# Reading a nanobody interface on a SHOCT domain

## The surface to be covered

The target is a SHOCT domain-containing protein from Pseudomonadota, possibly one domain of a longer chain. The binder, a nanobody, covers a mostly helical face where small alanines sit among many charged side chains, most of them acidic. Every structure and every outcome here is computed; nothing has been measured, so each verdict is a forecast about binding.

Target: MPPPAVRDPGVNDRQTRQQERIGQGVRSGELTKEEAKDLAAEQRAIRKEERAYKSDGKLTGEERKDLHQDQNAASKDIYQGKHDAEKR

Starting nanobody: EVQLVESGGGQVETGGSLRLSCQASGSISGIYSMAWFRQRPGKEREFVATIKSRNGGTTYGSSVKGRFTISRDNAKSTVYLQMNSLKPEDTAVYYCYALGLGDDSWGQGTQVTVSS

Backbone model:
Amino acid sequence: MPPPAVRDPGVNDRQTRQQERIGQGVRSGELTKEEAKDLAAEQRAIRKEERAYKSDGKLTGEERKDLHQDQNAASKDIYQGKHDAEKR
Amino acid sequence: EVQLVESGGGQVETGGSLRLSCQASGSISGIYSMAWFRQRPGKEREFVATIKSRNGGTTYGSSVKGRFTISRDNAKSTVYLQMNSLKPEDTAVYYCYALGLGDDSWGQGTQVTVSS
């Protein structure tokens, strides 16, 4: 039986929140289809990074910092996408 | 799809420097980040450094931070790894990796050997 995956609850919670924000942006019209596609792909890329970092069974402090920094940048991208649409 | 061609590997003494290059071709507009990984003898492949296409942001593995620098030249579609203050434990096959918004791609690997 494989051991349970080591998870960072903060990183996972942020990933869920960002997916919700992107979906809401599409439903509200604040994000175009192309903006939402790019933002979703960015979230998938961050998940791929997390899996690669976890391949040895745990995240180091530097890897956790990187994942949070990636999510910070992604959150800013979502914010900017929604506010650019508002200025239109 | 993206094709990656690495170069710059070789043998160097402890304390020396090398610069690895990785040139990308093909559907490069879809690249989210480019990275270097390495596989040391008898060890699993491990993360070394990454650079984001969007803003040039970089992240380093703890064992190389302060000694290695990842950079890019967008005009040449090339990513570099400047490796300074090399140690015997840096001996590994170094792989270039492109994380695409669709698929990802690996280079063939280039050997770096650091002698005592």

Residues are numbered sequentially along each chain, so nanobody positions may differ from antibody numbering schemes.

At the start, the binder's Tyr32 in CDR1 rests against target Glu42 and Ala45. In CDR2, binder Lys52 pairs with target Glu49 and Asp70, Arg54 pairs with Asp77, and Thr59 hydrogen-bonds to Asp66. In CDR3, binder Leu99 covers target Ala45 and Lys48, Leu101 covers Ala41, and the backbone of Gly102 hydrogen-bonds to Lys48. From the framework, binder Phe47 touches target Tyr53 and Lys65 pairs with Glu62. This design is the first template. Each variant is compared with the current template, which changes only when a variant is predicted to be better.

## Three loops against the helices

What happens with arginine in place of Tyr32 in CDR1, and methionine in place of Leu99 and leucine in place of Gly100 in CDR3?

Prediction: the variant is expected to hurt, and the template stays. The old Tyr32 and Leu99 both cover target Ala45, while Gly100 only grazes Lys48. The model gives no dependable placement for the variant, so its new contacts cannot be read. One plausible reason is that arginine gives up an aromatic surface that suits alanine, but the three replacements are not separated.

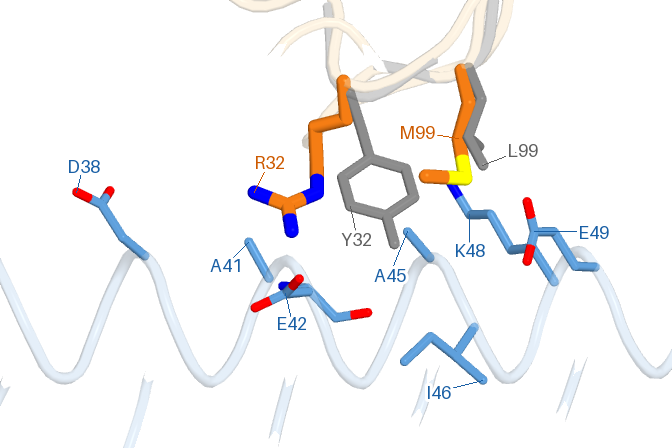
Arginine in place of Tyr32 and methionine in place of Leu99, laid onto the earlier pose, with the old side chains gray, the new ones orange and target residues including Glu42, Ala45 and Lys48 blue. The close-ups each come from a single predicted structure, whose polar contacts are dashed; the text counts only contacts that most of the models share.

Now consider CDR2: glutamate in place of Lys52, lysine in place of Arg54 and lysine in place of Thr59. Does the trio suit the target?

Prediction: the effect is negative, and the template is kept. Lys52 had paired with target Glu49 and Asp70, Arg54 with Asp77, and Thr59 had hydrogen-bonded to Asp66. The new pose is too uncertain to interpret. Glutamate would bring negative charge towards acidic residues, a likely problem, whereas lysine at position 54 keeps the positive charge.

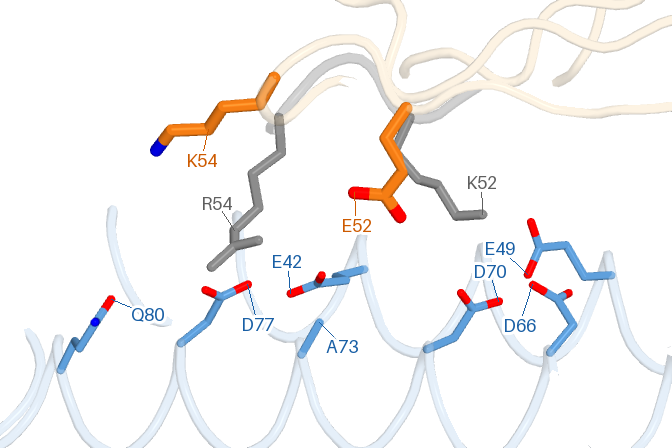
Lysine in place of Arg54 and glutamate in place of Lys52, laid onto the earlier pose near target Glu49, Asp70 and Asp77.

How does the template respond to glutamate in place of Tyr32 in CDR1, histidine in place of Thr59 in CDR2 and methionine in place of Leu101 in CDR3?

Prediction: this variant too is expected to hurt, so nothing carries forward. Tyr32 had touched target Glu42 and Ala45, Thr59 had held Asp66, and Leu101 had covered Ala41. No reliable arrangement replaces these contacts. Glutamate beside target Glu42 probably adds repulsion, though the other two changes may contribute.

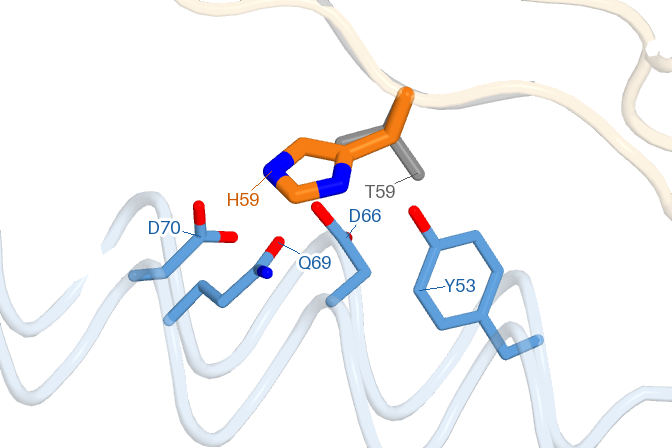
Histidine in place of Thr59, laid onto the earlier pose, with target Tyr53, Asp66, Gln69 and Asp70.

## The tip of CDR3

Two glycines come next. What do alanine in place of Gly57 in CDR2 and tyrosine in place of Gly102 in CDR3 do together?

Prediction: the pair is expected to help, and the variant becomes the new template. Position 57 has no steady target contact before or after. Tyr102 keeps the backbone hydrogen bond to target Lys48 and adds contact with Ala41. Elsewhere, binder Tyr32 reaches Asp70, Phe37 reaches Tyr53 and Glu44 reaches Asp56. The added aromatic surface at 102 may explain the gain, but alanine at 57 is not tested separately.

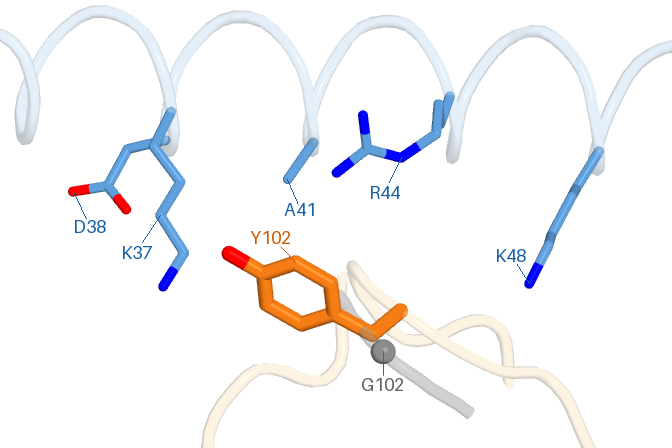
Tyrosine in place of Gly102, near target Ala41 and Lys48.

On this new template, what follows from lysine in place of Arg54 in CDR2, with valine in place of Leu99 and tyrosine in place of Leu101 in CDR3?

Prediction: the effect is positive, and all three replacements carry forward. Arg54 had paired with target Glu42 and Asp77 and touched Ala73; Lys54 keeps only the Asp77 pairing. Val99 still covers Ala45 and Lys48 but leaves Glu49. Tyr101 keeps Ala41 and adds Glu42. Binder Tyr32 now touches Glu49 instead of Asp70, Ser33 hydrogen-bonds to Glu49, and Asp104 touches Lys48, while the backbone hydrogen bond from Tyr102 disappears. The larger side chain at 101 is a reasonable partial explanation; credit remains shared.

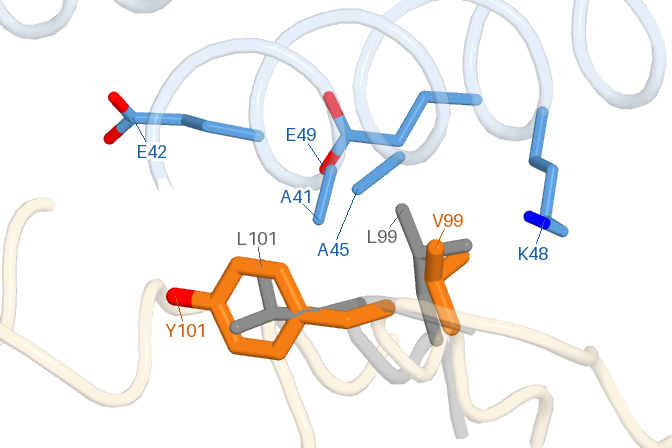
Valine in place of Leu99 and tyrosine in place of Leu101, near target Ala41, Glu42, Ala45 and Lys48.

## Around target Ala41 and Glu42

Can the template take isoleucine in place of Thr50 and arginine in place of Lys54 in CDR2, plus histidine in place of Tyr101 in CDR3?

Prediction: the expected change is negligible, and the template stays. Ile50 settles against target Glu49, where Thr50 had made only slight contacts. Arg54 pairs with Glu42 as well as Asp77. His101 keeps Ala41 but loses Glu42. These gains and losses may offset one another.

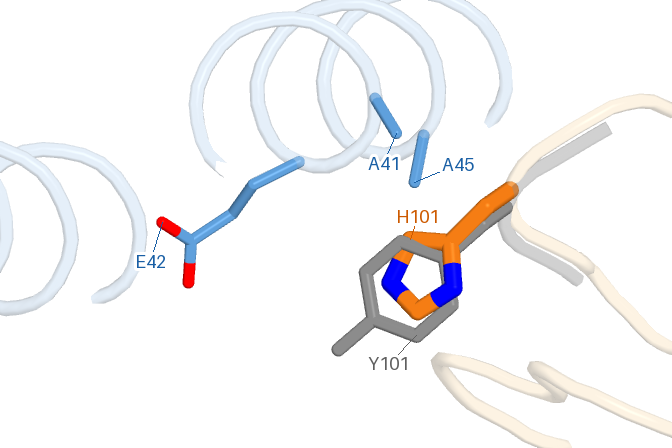
Histidine in place of Tyr101, near target Ala41, Glu42 and Ala45.

What about two CDR3 changes, glutamine in place of Tyr101 and threonine in place of Asp104?

Prediction: the variant is expected to hurt, and the template is unchanged. Tyr101 had lain against target Ala41 and Glu42; Gln101 makes only glancing contact with Ala41, Arg44 and Lys48. Thr104 still touches Lys48, and binder Tyr32 gains Glu42. The loss of aromatic surface at 101 is a likely cause, although threonine also removes a negative charge near Lys48.

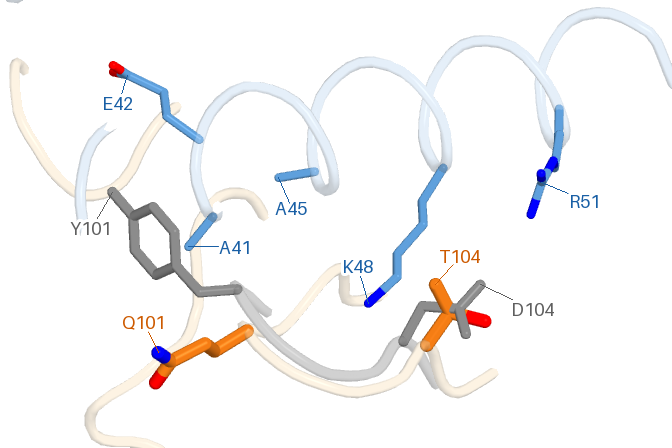
Glutamine in place of Tyr101 and threonine in place of Asp104, near target Ala41, Glu42 and Lys48.

Suppose the template receives threonine in place of Tyr32 in CDR1, with leucine in place of Tyr101 and glutamate in place of Asp104 in CDR3. Is that an exchange worth making?

Prediction: the effect is strongly negative, and the template stays. Tyr32 had covered target Ala45, Ile46 and Glu49, but Thr32 just grazes Ala45. Leu101 keeps Ala41 and loses Glu42, while Glu104 still touches Lys48. The framework pairing between binder Lys65 and target Glu62 also goes. Threonine is probably too small to replace the tyrosine's surface, though the drop belongs to the whole set.

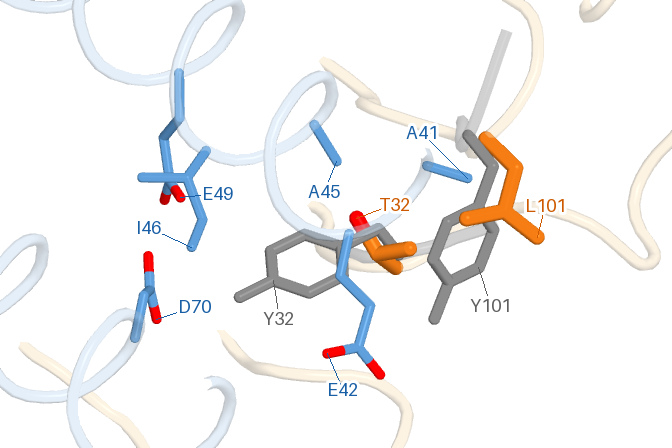
Leucine in place of Tyr101 and threonine in place of Tyr32, near target Ala41, Glu42, Ala45 and Glu49.

And with glutamate in place of Tyr32 in CDR1, methionine in place of Val99 and isoleucine in place of Tyr101 in CDR3?

Prediction: a large loss is expected, so the template is retained. The old side chains span target Ala41, Glu42, Ala45, Ile46, Lys48 and Glu49, and the variant has no trustworthy pose to show what remains. Glutamate at 32 would place negative charge near Glu49, a plausible source of trouble, but the other two replacements cannot be excluded.

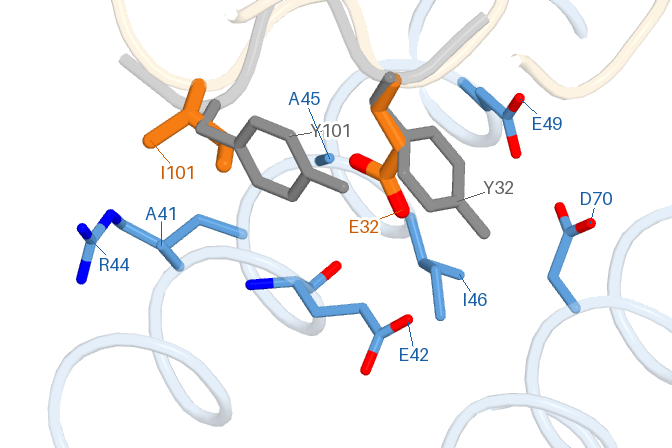
Glutamate in place of Tyr32 and isoleucine in place of Tyr101, laid onto the earlier pose near target Ala41, Glu42, Ala45 and Glu49.

## The acidic patch facing CDR2

How does the template fare with histidine in place of Lys52 in CDR2 and glutamine in place of Tyr101 in CDR3?

Prediction: the variant is expected to hurt badly, and the template holds. Lys52 had paired with target Glu49, Asp66 and Asp70, while Tyr101 had covered Ala41 and Glu42. The modelled complex is no longer well defined. Histidine is less reliably charged than lysine, so it probably answers three acids poorly; glutamine at 101 may add to the loss.

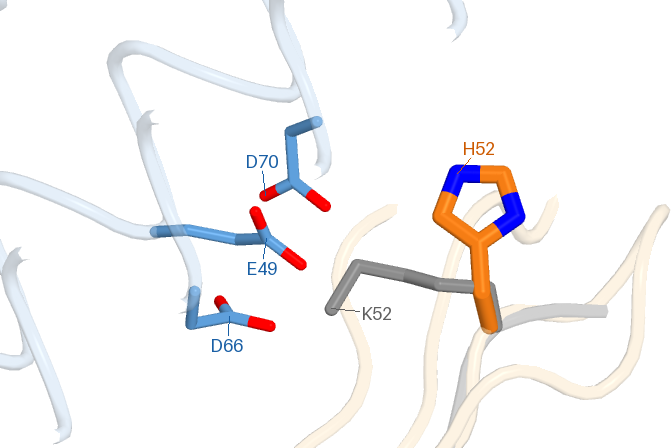
Histidine in place of Lys52, laid onto the earlier pose near target Glu49, Asp66 and Asp70.

Would three serines in CDR2 serve, in place of Lys52, Thr58 and Thr59?

Prediction: the effect is strongly negative, and the template does not change. Lys52 had its three acidic partners, and Thr59 had both touched and hydrogen-bonded to target Asp66; Thr58 had no steady target contact. The new placement cannot be trusted. Serine carries no positive charge, which is a likely weakness at 52, but the variant does not isolate it.

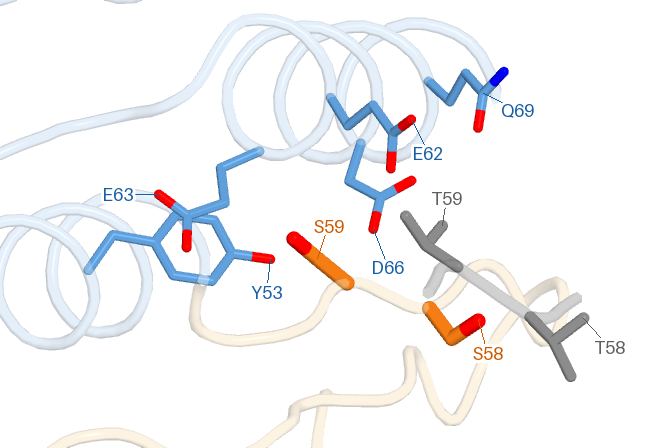
Serine in place of Thr59 and Thr58, near target Glu62, Asp66 and Gln69.

What if position 52 stays positive, with arginine in place of Lys52, alongside isoleucine in place of Thr59 in CDR2 and tryptophan in place of Gly100 in CDR3?

Prediction: a large loss is expected here as well, and the template remains. Lys52 had paired with target Glu49, Asp66 and Asp70, Thr59 had hydrogen-bonded to Asp66, and Gly100 had merely skimmed Ala45 and Lys48. No clear pose emerges. Since arginine keeps the charge, the loss may lie with isoleucine, which cannot replace threonine's side-chain hydrogen bond, or with the much bulkier tryptophan.

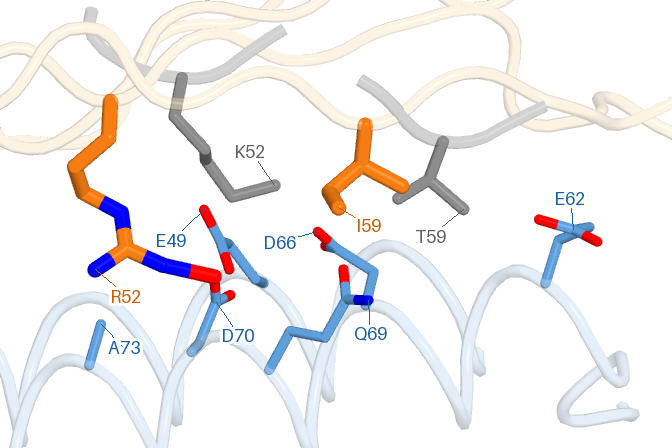
Arginine in place of Lys52 and isoleucine in place of Thr59, near target Glu49, Asp66 and Asp70.

Next, asparagine in place of Thr50 in CDR2 and lysine in place of Val99 in CDR3: does the interface accept them?

Prediction: the pair is expected to hurt severely, and the template stays. Thr50 had brushed target Glu49, Tyr53 and Asp66, whereas Val99 had sat firmly against Ala45 and Lys48. The resulting pose is unclear. Lysine would bring positive charge close to target Lys48, a probable reason for the loss, with asparagine's share unknown.

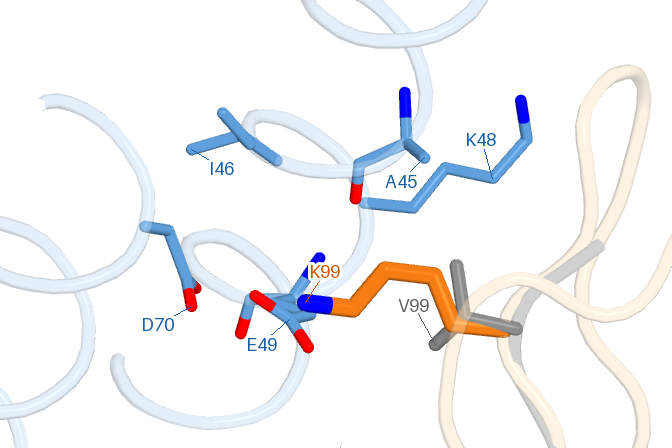
Lysine in place of Val99, laid onto the earlier pose near target Ala45, Lys48 and Glu49.

## The edges of CDR2 and CDR3

What comes of isoleucine in place of both Ser53 and Thr58 in CDR2, with glutamate in place of Asp104 in CDR3?

Prediction: the variant is expected to help, and it becomes the template. Positions 53 and 58 make no steady target contact before or after. Glu104 keeps the contact with target Lys48 and adds a salt bridge with Arg51. That opposite-charge pairing is the clearest candidate for the gain, but the isoleucines could contribute in ways the contacts do not show.

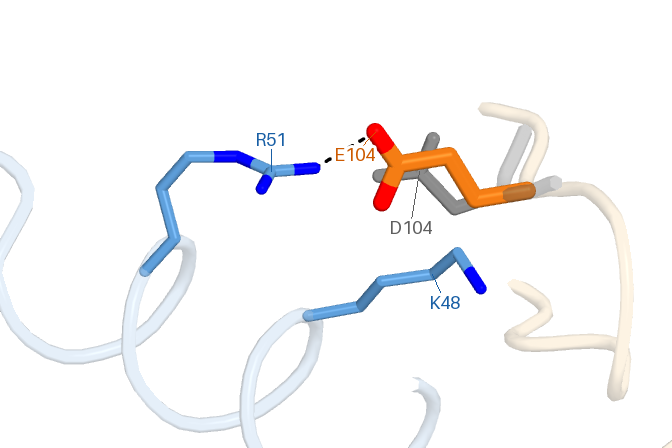
Glutamate in place of Asp104, near target Lys48 and Arg51.

Do leucine in place of Ile28 in CDR1 and serine in place of Asp103 in CDR3 matter?

Prediction: essentially no change is expected, and the template stays. Position 28 has no steady target contact with either residue, and position 103 grazes target Lys48 with both. Little contact is altered, which fits the neutral result.

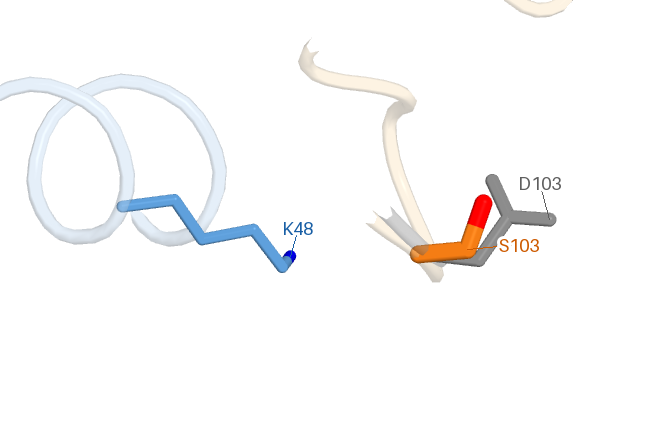
Serine in place of Asp103, near target Lys48.

Finally, what do histidine in place of Lys54 in CDR2, and methionine in place of Tyr97 and phenylalanine in place of Tyr101 in CDR3, do to the template?

Prediction: the effect is negative, and the template is kept. Lys54 had paired with target Asp77, but His54 only brushes Glu42. The Tyr97 side chain had hydrogen-bonded to the backbone of Lys48 and covered Ala52; Met97 barely reaches Ala52. Phe101 keeps Ala41 and Glu42 and gains a backbone hydrogen bond to Lys48. Val99 adds Glu49, while Tyr102 loses Ala41 and Glu104 loses Lys48. The lost polar contacts at 54 and 97 probably outweigh the gains.

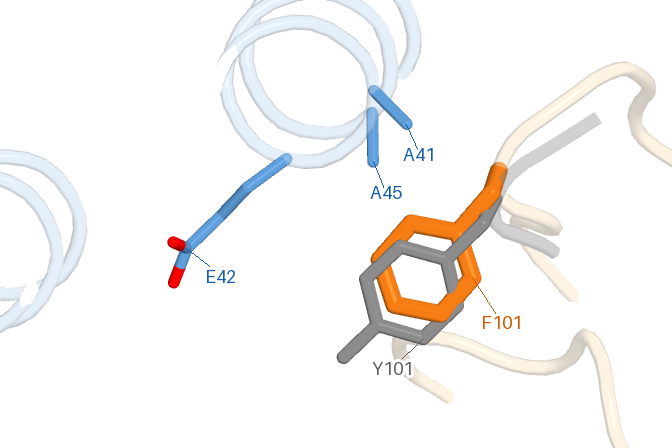
Phenylalanine in place of Tyr101, near target Ala41, Glu42 and Ala45.

The overall best design is therefore the template formed when isoleucines entered at 53 and 58 and glutamate at 104. It is predicted to bind far better than the start, and its modelled interface carries moderate confidence.

Final nanobody: EVQLVESGGGQVETGGSLRLSCQASGSISGIYSMAWFRQRPGKEREFVATIKIKNGAITYGSSVKGRFTISRDNAKSTVYLQMNSLKPEDTAVYYCYAVGYYDESWGQGTQVTVSS

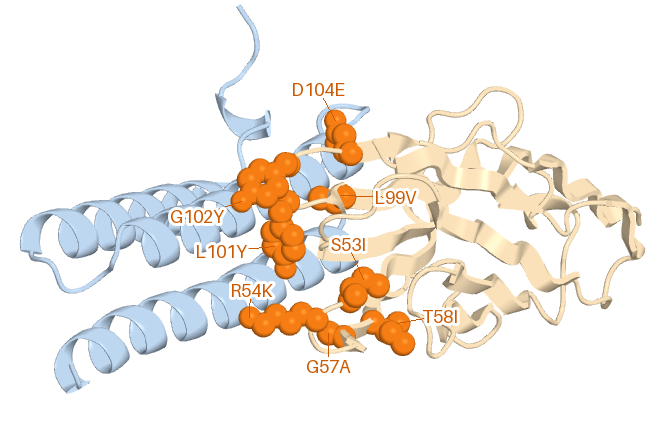
The whole final complex, with the target pale blue, the binder pale orange and the side chains that differ from the start shown as orange spheres.

## What this target wants from a binder

The predictions favor a broad aromatic at binder position 32, over target Ala45 and its neighbors. Arginine, glutamate and threonine there all appear in losing variants, though always with other changes. Position 99 favors a compact hydrophobic side chain against Ala45 and Lys48: leucine and valine both serve, while lysine and methionine appear only in losing sets.

At 101, an aromatic ring covering Ala41 looks best. Histidine belongs to a neutral variant, and phenylalanine keeps the tyrosine's contacts even though its variant loses. Tyrosine at 102 adds to this surface, and tyrosine at 97 offers a side-chain hydrogen bond to the Lys48 backbone.

Facing the acids, lysine is the favored choice at 52. Glutamate, histidine and serine fare poorly in combination, and the arginine result is confounded by its companions. Position 54 wants a positive charge near Asp77, from lysine or arginine. Threonine at 59 is worth keeping for Asp66, since none of its tested replacements appears in a winning variant. Glutamate at 104 can pair with Arg51, but it does not rescue a variant that also loses the tyrosines at 32 and 101.

The main things to avoid are negative charge facing the acidic patch, positive charge beside Lys48, and the loss of aromatic cover over the alanines. Bulk at position 100 is also suspect, though never tested alone.